Engineer: The target is bis(5'-adenosyl)-triphosphatase from Basidiomycota: MTSPPSPRQRPPSAHSQGQAPAPVQPIYFSTFNVTPQVFHSTPHAHALVNLKPLVPGHVLVIPHRTDAARLHDLSAEEVAGVFEAVREVARVVEQAFGVEGLTVSLQDGPVAGQSVPHLHVHILPRRTRDFEPNDALYPLLERFGFDLAELHRARAEGKERTGPDDEERRPRKMEEMRAEAEWLASFFSSKAPGPK

The starting nanobody, numbered sequentially along its chain, is: EVQLVESGGGLVKPGGSLRLSCAASGFTFSSYNMFWFRQAPGKEREFVSAISSSGYTTYADSVKGRFTISRDNAKNSLYLQMNSLRAEDTAVYYCVTGSVTVTTFRPYWGQGTLVTVSS

Predicted structure:
């Protein structure tokens, strides 16, 4: 039932499921606490589910540094690490949602539609003819960006439950996002043993 | 109500083969993506293989080339052919499907079938 403890660790609270994460520092997307939305973290990036996804499996990958708004704010190491995470997350999203293709998109700066000043790469699972024309996605991505900042602000201020239009396309509740994050997290295996 | 019942687990020596089955009921099987997951003792659940409603297959790197997922929509059945088994494949194997909407995500899990690979 229990694994042998590491010799240098504090005595375990052995209720574990063995895999309870260490106490977690909050994870921020810009100024917004997105800790329960995160399903994967790497040395340079976090991956998170969305409050109001455009399609099933629409997720974000963000660098750790909240002050990195633009591509040119990232070091070469950070660029490599963020896009390695994008590659890894894209594979998982493809598996989890049973799709054969993705749109991967980044709006670099406000003129390009970036409303949250923290670099974020969209990953959207795509299905044949999910949008007609295929380009119909891009105006929706622009509007998503504007909605996203306001949705997070309203959550941070405790106003997320008050909306006159919640029946048509409401932001997701925390439990819904946590469930999806837990599902997606289960697709990431522990570090594999070295190649054999 | 959704039911997923796995069978075919057992004890096998390294290098051997097993075929797992999952009988599904309570939903339109042909419209759903299906998954195999596994959980080794003391470890978290991990993805093994998926097959989409259209038949597109994917595999975890650790099993690619050794395992083959398939489905028979007429029999509402999902299969996993496991060849060249190794000790690290020892786990409880779960048949899984997921109800995915924009507002709600809920996976359904079978009870699991134990596969033990041991000399």
């Amino acid at each position: 039932m229990t694994s042998p403890p590491s010799p240098r660790q504090r005595p375990p609270s052995a209720h574990s499921q063995g895999q309870a994460p260490a106490p977690v520092q909050p994870i921020y997307f810009s100024t917004f606490n997105v800790t329960p939305q995160v399903f994967h973290s790497t040395p340079h990036a976090h991956a998170l589910v969305n409050l109001k996804p455009l399609v099933p499996g629409h997720v974000l990958v963000i660098p750790h540094r909240t002050d990195a708004a633009r591509l040119h704010d990232l070091s070469a190491e950070e660029v490599a690490g963020v896009f390695e995470a994008v590659r890894e997350v894209a594979r998982v999203v493809e598996q989890a949602f049973g799709v054969e293709g993705l749109t991967v998109s980044l709006q670099d700066g406000p003129v390009a539609g970036q409303s949250v000043p923290h670099l974020h790469v969209h990953i959207l699972p795509r299905r044949t003819r999910d949008f007609e024309p295929n380009d119909a996605l891009y105006p929706l991505l622009e509007r998503f960006g504007f909605d996203l900042a306001e949705l997070h602000r309203a959550r941070a201020e405790g106003k997320e439950r008050t909306g006159p239009d919640d029946e048509e396309r409401r932001p997701r509740k925390m439990e819904e996002m946590r469930a999806e994050a837990e599902w997606l997290a289960s697709f990431f295996s522990s570090k594999a043993p070295g190649p054999k | 109500e959704v039911q997923l019942v796995e069978s075919g687990g057992g004890l096998v020596k390294p290098g051997g083969s097993l075929r797992l089955s999952c009988a599904a009921s309570g939903f339109t099987f042909s419209s759903y993506n299906m998954f195999w997951f596994r959980q080794a003792p003391g470890k978290e659940r991990e993805f093994v293989s998926a097959i989409s409603s259209s038949g597109y297959t994917t595999y975890a790197d650790s099993v690619k080339g050794r395992f083959t997922i398939s489905r028979d929509n007429a029999k509402n059945s999902l299969y996993l052919q496991m060849n060249s088994l190794r000790a690290e494949d020892t786990a409880v194997y779960y048949c899984v499907t997921g109800s995915v909407t924009v507002t709600t995500f809920r996976p359904y899990w079978g009870q699991g079938t134990l596969v033990t690979v041991s000399s």

Every structure and binding verdict here comes from prediction, not measurement.

The first mutant changes the binder's phenylalanine 35 to tyrosine in CDR1 and valine 102 to isoleucine in CDR3. Phe35 rests against the target's Ala96, Trp183 and Phe187, and Val102 against its Pro53 and Pro56. What's the effect on binding?

Analyst: Positive, by prediction, so both mutations carry forward. Tyr35 keeps those neighbours and adds a hydrogen bond to the Ala96 backbone. Ile102 additionally reaches target Leu54, Val55 and Glu168, plausibly because its extra carbon covers more of that largely nonpolar patch. Either mutation could explain the gain, which comes despite binder Lys64 nearing the like-charged target Arg91.

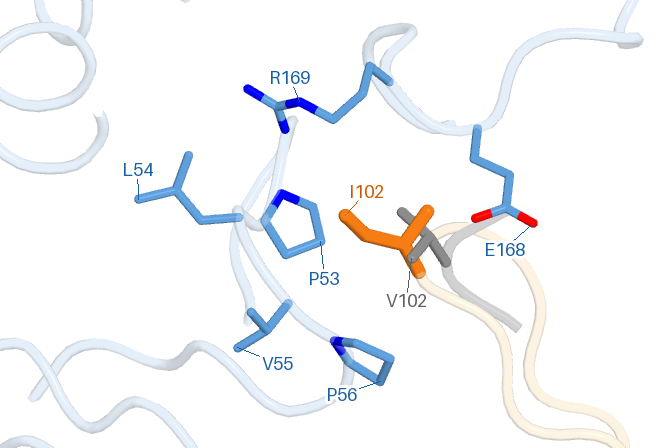
Valine 102 to isoleucine, with the old side chain gray, the new one orange, and target residues including Pro53, Val55 and Pro56 blue. Throughout, dashed lines are the polar contacts of just the one model drawn; only those that persist from model to model count as bonds in the text.

Engineer: Would serine 52 to tyrosine in CDR2 and phenylalanine 105 to methionine in CDR3 improve that design? Ser52 lies against target Gly98, and Phe105 against target Trp183.

Analyst: Probably not; it looks far worse, with no reliable binding pose predicted. Tyrosine may be too bulky so near the target's backbone, or methionine may poorly replace a ring beside tryptophan.

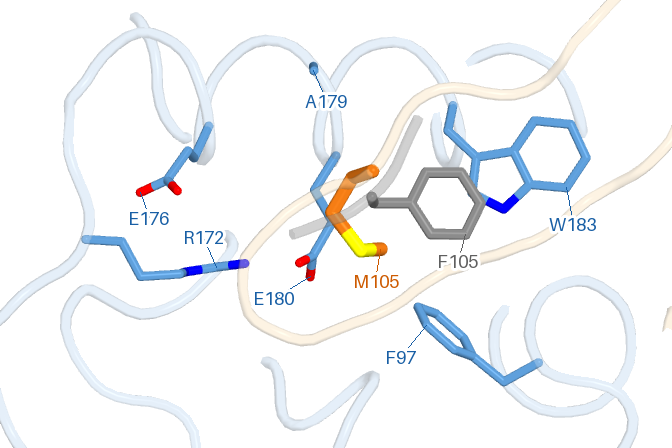
Phenylalanine 105 to methionine, with target Phe97, Glu180 and Trp183.

Engineer: Does tyrosine 35 to arginine, with threonine 104 to isoleucine in CDR3, enhance binding? Tyr35 meets target Ala96, Trp183 and Phe187, while Thr104 only grazes target Glu176.

Analyst: No, predicted binding falls sharply, and the binder can't be placed with confidence. I suspect the cost of burying a charge in that nonpolar patch, though the mutations aren't separated.

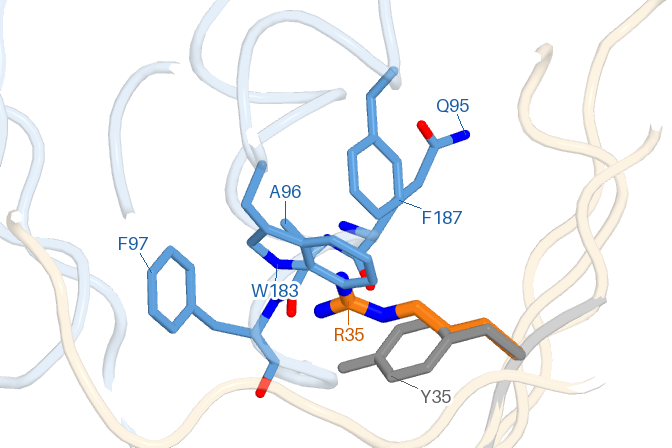
Tyrosine 35 to arginine, overlaid on the earlier pose, with target Ala96, Trp183 and Phe187.

Engineer: What's the effect of serine 52 to glycine and, in CDR3, proline 107 to valine? The old residues touch target Gly98 and Trp183, respectively.

Analyst: Negative, in the prediction. Val107 still meets Trp183, but Gly52 has no steady partner and the binder shifts. Its Phe105 gains target Ala179, while its Asp61 loses a salt bridge to target Arg91. Adding glycine and removing proline may both loosen the backbone.

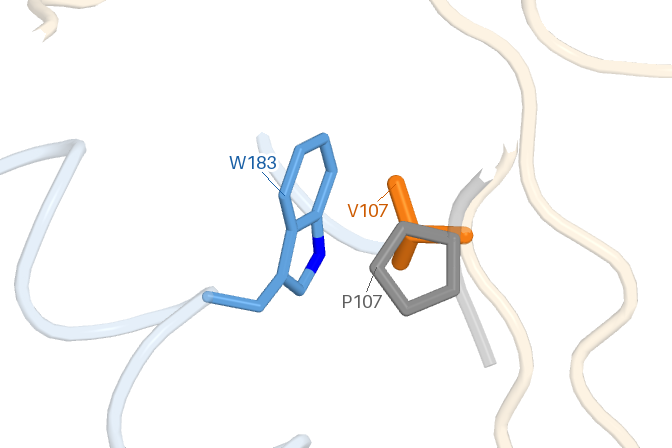
Proline 107 to valine, with target Trp183.

Engineer: In CDR3, Val96 sits against target Trp183 and Thr101 brushes target Pro56. Would valine 96 to isoleucine and threonine 101 to histidine make the binder better?

Analyst: Probably not; it looks much worse. No dependable pose emerges, so contacts can't explain it. Both side chains grow, making crowding one possibility.

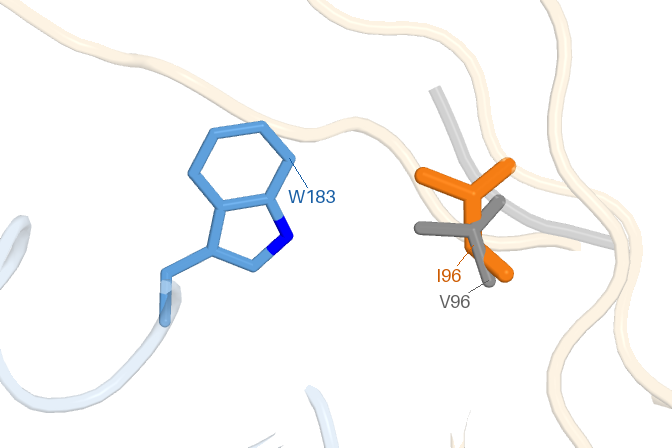
Valine 96 to isoleucine, with target Trp183.

Engineer: Does threonine 58 to serine in CDR2, with isoleucine 102 to arginine, enhance binding? Thr58 touches target Gln95, and Ile102 covers target Pro53 through Pro56, plus Glu168.

Analyst: No, it reduces predicted binding. Arg102 hydrogen-bonds to the Pro53 backbone and, through its own backbone, to target Arg172, but the isoleucine's packing is gone. Ser58 only skims Gln95, the pose moves, and binder Tyr56 leaves target Val99. The new hydrogen bonds apparently don't repay the lost packing.

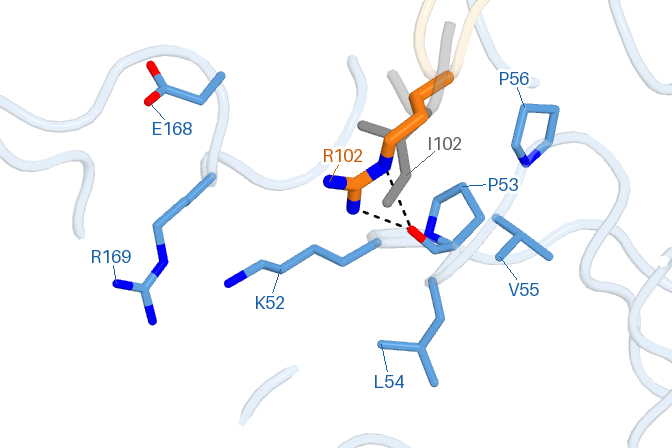
Isoleucine 102 to arginine, with target Lys52 through Pro56, Glu168 and Arg169.

Engineer: Take serine 31 to aspartate in CDR1, tyrosine 56 to arginine in CDR2, and threonine 101 to serine. Ser31 has no stable contact, Tyr56 lies over target Val99 and Glu100, and Thr101 grazes target Pro56. What's the effect?

Analyst: Strongly negative, as computed, with no trustworthy pose. Arginine might seem suited to Glu100, but losing the ring over Val99 may matter more. The other mutations could also contribute.

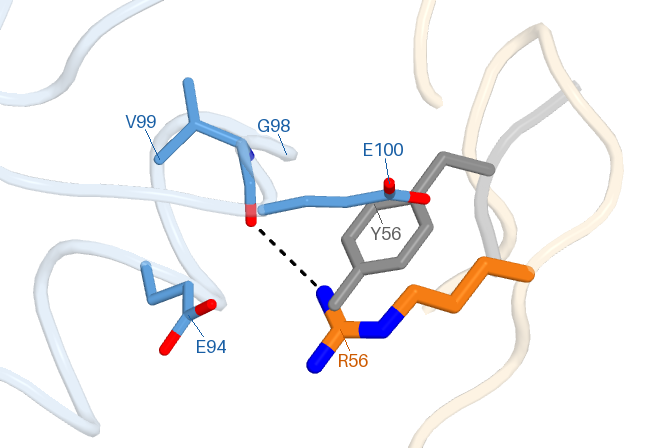
Tyrosine 56 to arginine, with target Glu94, Val99 and Glu100.

Engineer: Would tyrosine 35 to phenylalanine, isoleucine 102 to leucine and threonine 103 to glycine help? Tyr35 hydrogen-bonds to target Ala96, Ile102 covers the target's Pro53 loop, and Thr103 in CDR3 leans on target Arg172.

Analyst: Probably not; it looks far worse, and the predicted placement is uncertain. Phenylalanine is tolerated in the starting design, so I'd sooner suspect leucine's different branching or a loop slackened by glycine.

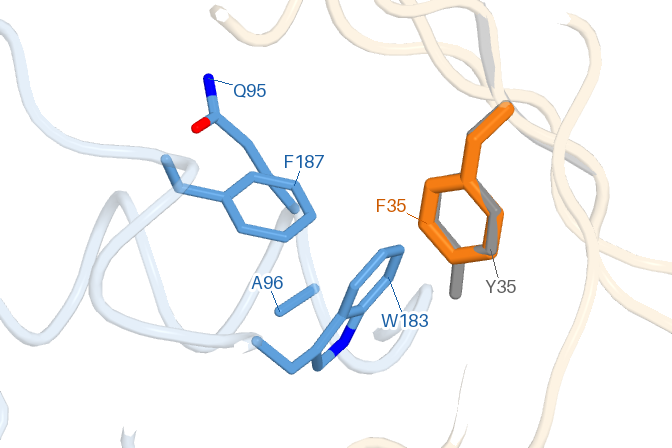
Tyrosine 35 to phenylalanine, overlaid on the earlier pose, with target Ala96, Trp183 and Phe187.

Engineer: Do threonine 101 to tryptophan, isoleucine 102 to leucine and phenylalanine 105 to valine enhance binding? On the target, Thr101 brushes Pro56, Ile102 covers that same loop, and Phe105 meets Trp183.

Analyst: No, modelled binding drops steeply, leaving no credible pose. Adding a large ring at one position and removing one at another may reshape CDR3 too much.

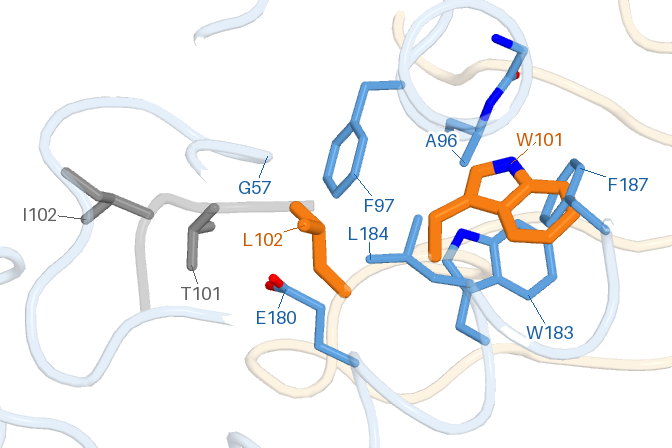
Isoleucine 102 to leucine and threonine 101 to tryptophan, overlaid on the earlier pose, with target Phe97, Trp183 and Phe187.

Engineer: What's the effect of isoleucine 102 to arginine with threonine 103 to valine? Ile102 contacts the target's Pro53 loop and Glu168, and Thr103 its Arg172.

Analyst: Negative, by prediction. The binder shifts, with Arg102 only skimming target Leu54 through Pro56 and Glu168, and Val103 hardly reaching Glu168 and Arg172. Both Arg102 mutants lose packing, suggesting this spot prefers a compact nonpolar side chain.

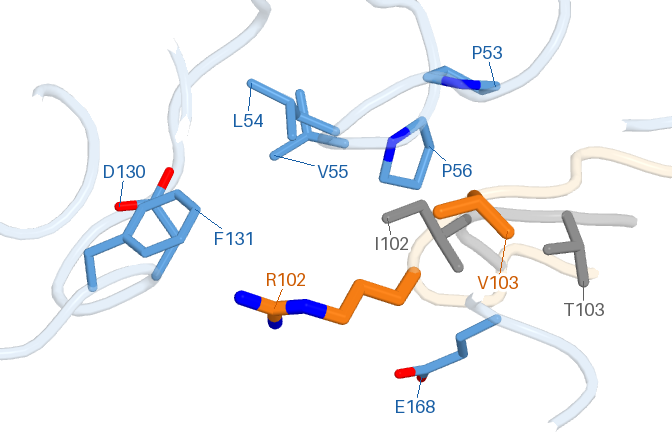
Isoleucine 102 to arginine and threonine 103 to valine, with target Pro53 through Pro56 and Glu168.

Engineer: Would tyrosine 35 to leucine and valine 96 to leucine make it better? Both old residues touch target Trp183, and Tyr35 also meets target Ala96 and Phe187.

Analyst: Probably not; it looks much worse, with no convincing complex predicted. Both replacements are hydrophobic, so shape likely matters around Trp183 too.

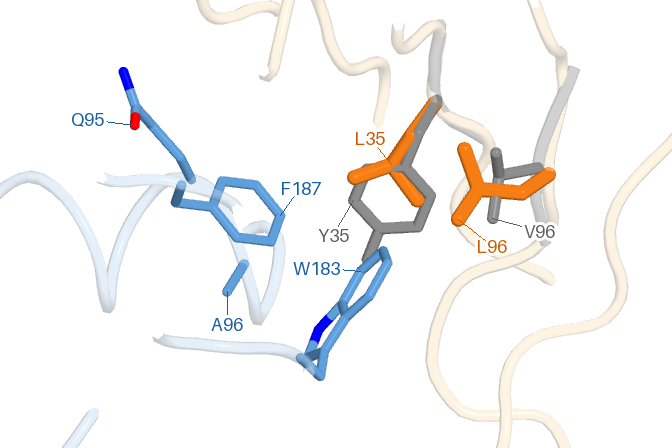
Tyrosine 35 to leucine and valine 96 to leucine, overlaid on the earlier pose, with target Ala96, Trp183 and Phe187.

Engineer: Does combining tyrosine 35 to phenylalanine, glycine 98 to leucine and threonine 103 to valine enhance binding? Tyr35 hydrogen-bonds to target Ala96, the binder's Gly98 in CDR3 has no steady contact, and Thr103 touches target Arg172.

Analyst: Yes, it enhances predicted binding and becomes the best design so far. Phe35 keeps the ring's packing without the hydrogen bond. Leu98 reaches target Phe97 and Trp183, plausibly filling an empty nonpolar space, and Val103 lies along target Glu168, Arg169 and Arg170.

The binder's Val100, Ile102 and Phe105 gain target Pro56, Arg169 and Ala179, respectively, though Ile102 leaves Pro53 and the Asp61 salt bridge goes. No mutation earns the credit alone, but the tyrosine's hydrogen bond appears dispensable here.

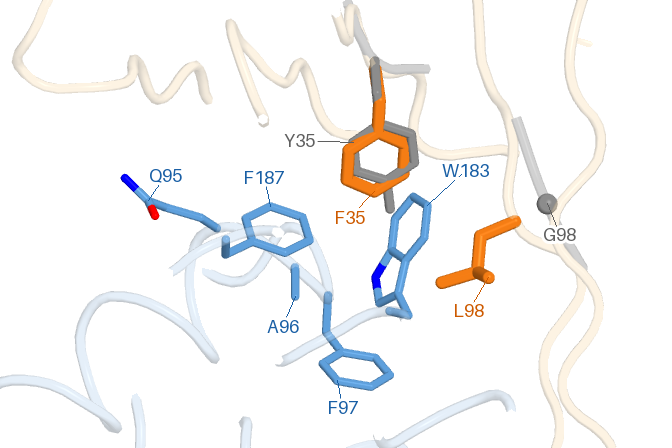
Tyrosine 35 to phenylalanine and glycine 98 to leucine, with target Ala96, Phe97, Trp183 and Phe187.

Engineer: From there, what's the effect of threonine 58 to serine, isoleucine 102 to glycine and proline 107 to lysine? On the target, Thr58 touches Gln95, Ile102 touches Val55, Pro56 and Arg169, and Pro107 touches Trp183.

Analyst: Strongly negative, as modelled. Ser58 and Lys107 keep those partners, and Lys107 adds a salt bridge to target Glu182. But Gly102 merely grazes Pro56 and the pose shifts, taking Leu98 off target Phe97 and Val103 off target Glu168 and Arg169. Ile102 may help hold its neighbours in place.

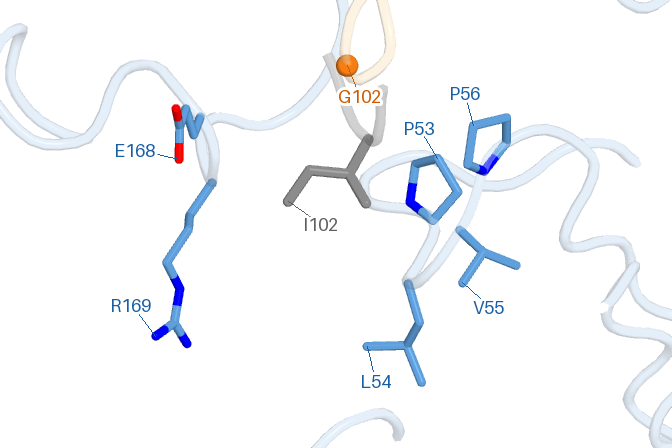
Isoleucine 102 to glycine, with target Val55, Pro56 and Arg169.

Engineer: Would phenylalanine 35 to tyrosine, alanine 50 to aspartate and isoleucine 102 to methionine help? Phe35 sits on the target's Trp183 patch, Ala50 in CDR2 brushes its Gln95, and Ile102 meets its Val55, Pro56 and Arg169.

Analyst: Probably not; it looks far worse, with no reliable pose. Tyr35 is tolerated in the first mutant, though without Leu98. A partly buried aspartate or the more flexible methionine could also be responsible.

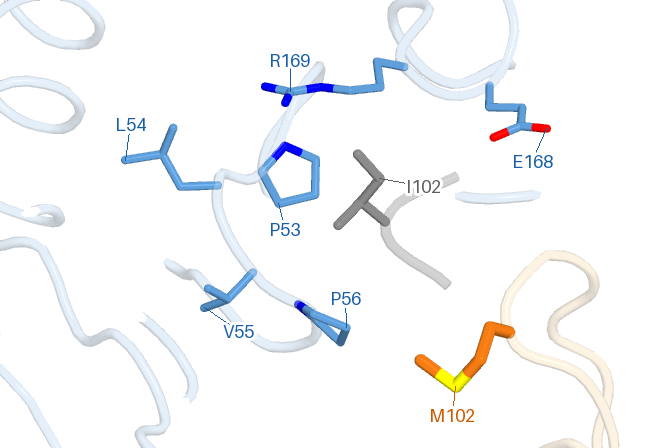
Isoleucine 102 to methionine, overlaid on the earlier pose, with target Val55, Pro56 and Arg169.

Engineer: Does isoleucine 102 to leucine with phenylalanine 105 to arginine enhance binding? Ile102 has those same partners, and Phe105 now nestles among target Phe97, Ala179, Glu180 and Trp183.

Analyst: No, expected binding is greatly reduced, and the placement is unresolved. Despite the nearby glutamate, arginine probably can't replace the aromatic packing. Leucine may share the blame, since every mutant carrying Leu102 fares badly.

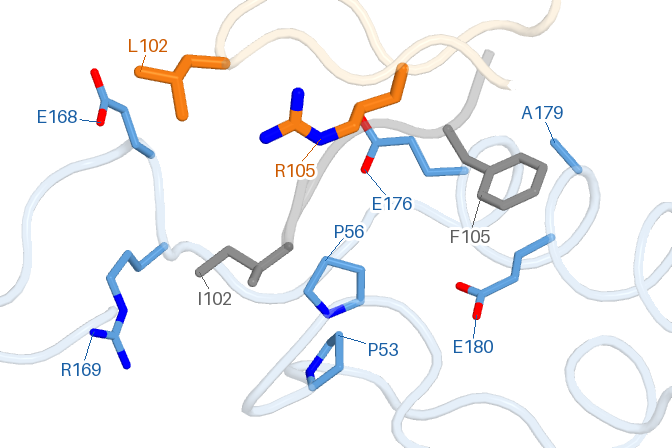
Phenylalanine 105 to arginine and isoleucine 102 to leucine, overlaid on the earlier pose, with target Pro56, Arg169, Ala179 and Glu180.

Engineer: What's the effect of tyrosine 56 to histidine and threonine 58 to alanine? Tyr56 covers target Val99 and Glu100, and Thr58 meets target Gln95.

Analyst: Strongly negative, by prediction, with no dependable pose. Both side chains shrink, which may leave CDR2 too little surface against the target.

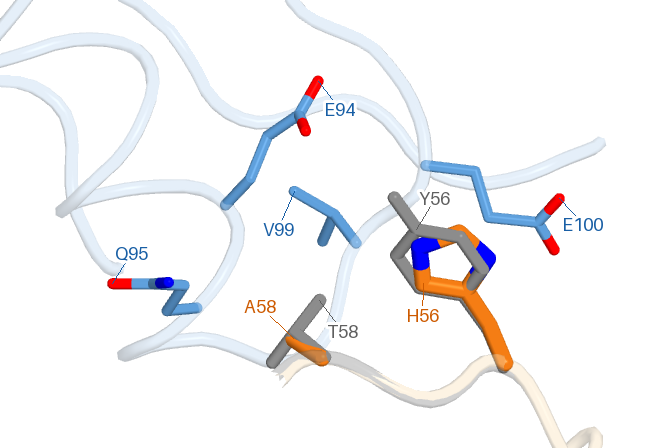
Tyrosine 56 to histidine and threonine 58 to alanine, overlaid on the earlier pose, with target Gln95, Val99 and Glu100.

Engineer: Which design is best overall?

Analyst: The one with glycine 98 to leucine, valine 102 to isoleucine and threonine 103 to valine: EVQLVESGGGLVKPGGSLRLSCAASGFTFSSYNMFWFRQAPGKEREFVSAISSSGYTTYADSVKGRFTISRDNAKNSLYLQMNSLRAEDTAVYYCVTLSVTIVTFRPYWGQGTLVTVSS

It is predicted to bind far better than the start, with moderate confidence in its interface.

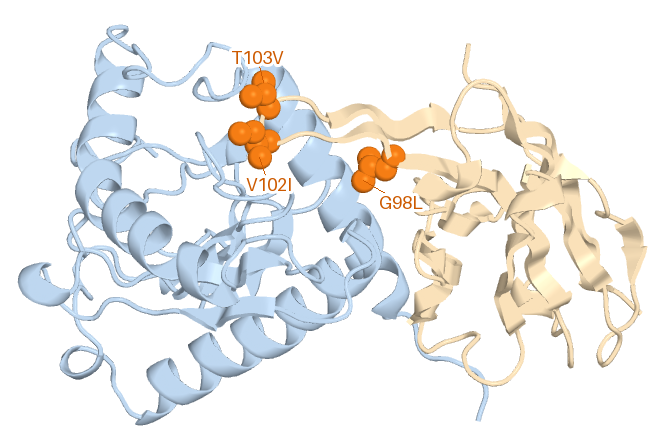
The whole final complex, target pale blue and binder pale orange, with side chains that differ from the start as orange spheres.

Engineer: What does this target want from a binder?

Analyst: The predictions favor close nonpolar packing on the target's helical patch of Ala96, Phe97, Trp183 and Phe187. The binder supplies aromatic rings at 35 and 105, framework Phe37 and Phe47, and aliphatic Val96, Leu98 and Pro107. Against the target's loops around Pro56 and Arg169, they favor the beta-branched Val100, Ile102 and Val103. Binder Asn33 hydrogen-bonds to the target's Phe97 backbone, while small Ser52, aromatic Tyr56 and Thr58 cover target Gln95 and Gly98 through Glu100.

They disfavor mutants that put charges at these packing positions, remove the rings, shrink Tyr56, enlarge Val96, or replace Ser52 or Ile102, even when a new hydrogen bond or salt bridge appears. Because the mutations always come in groups, each single-position preference remains an inference.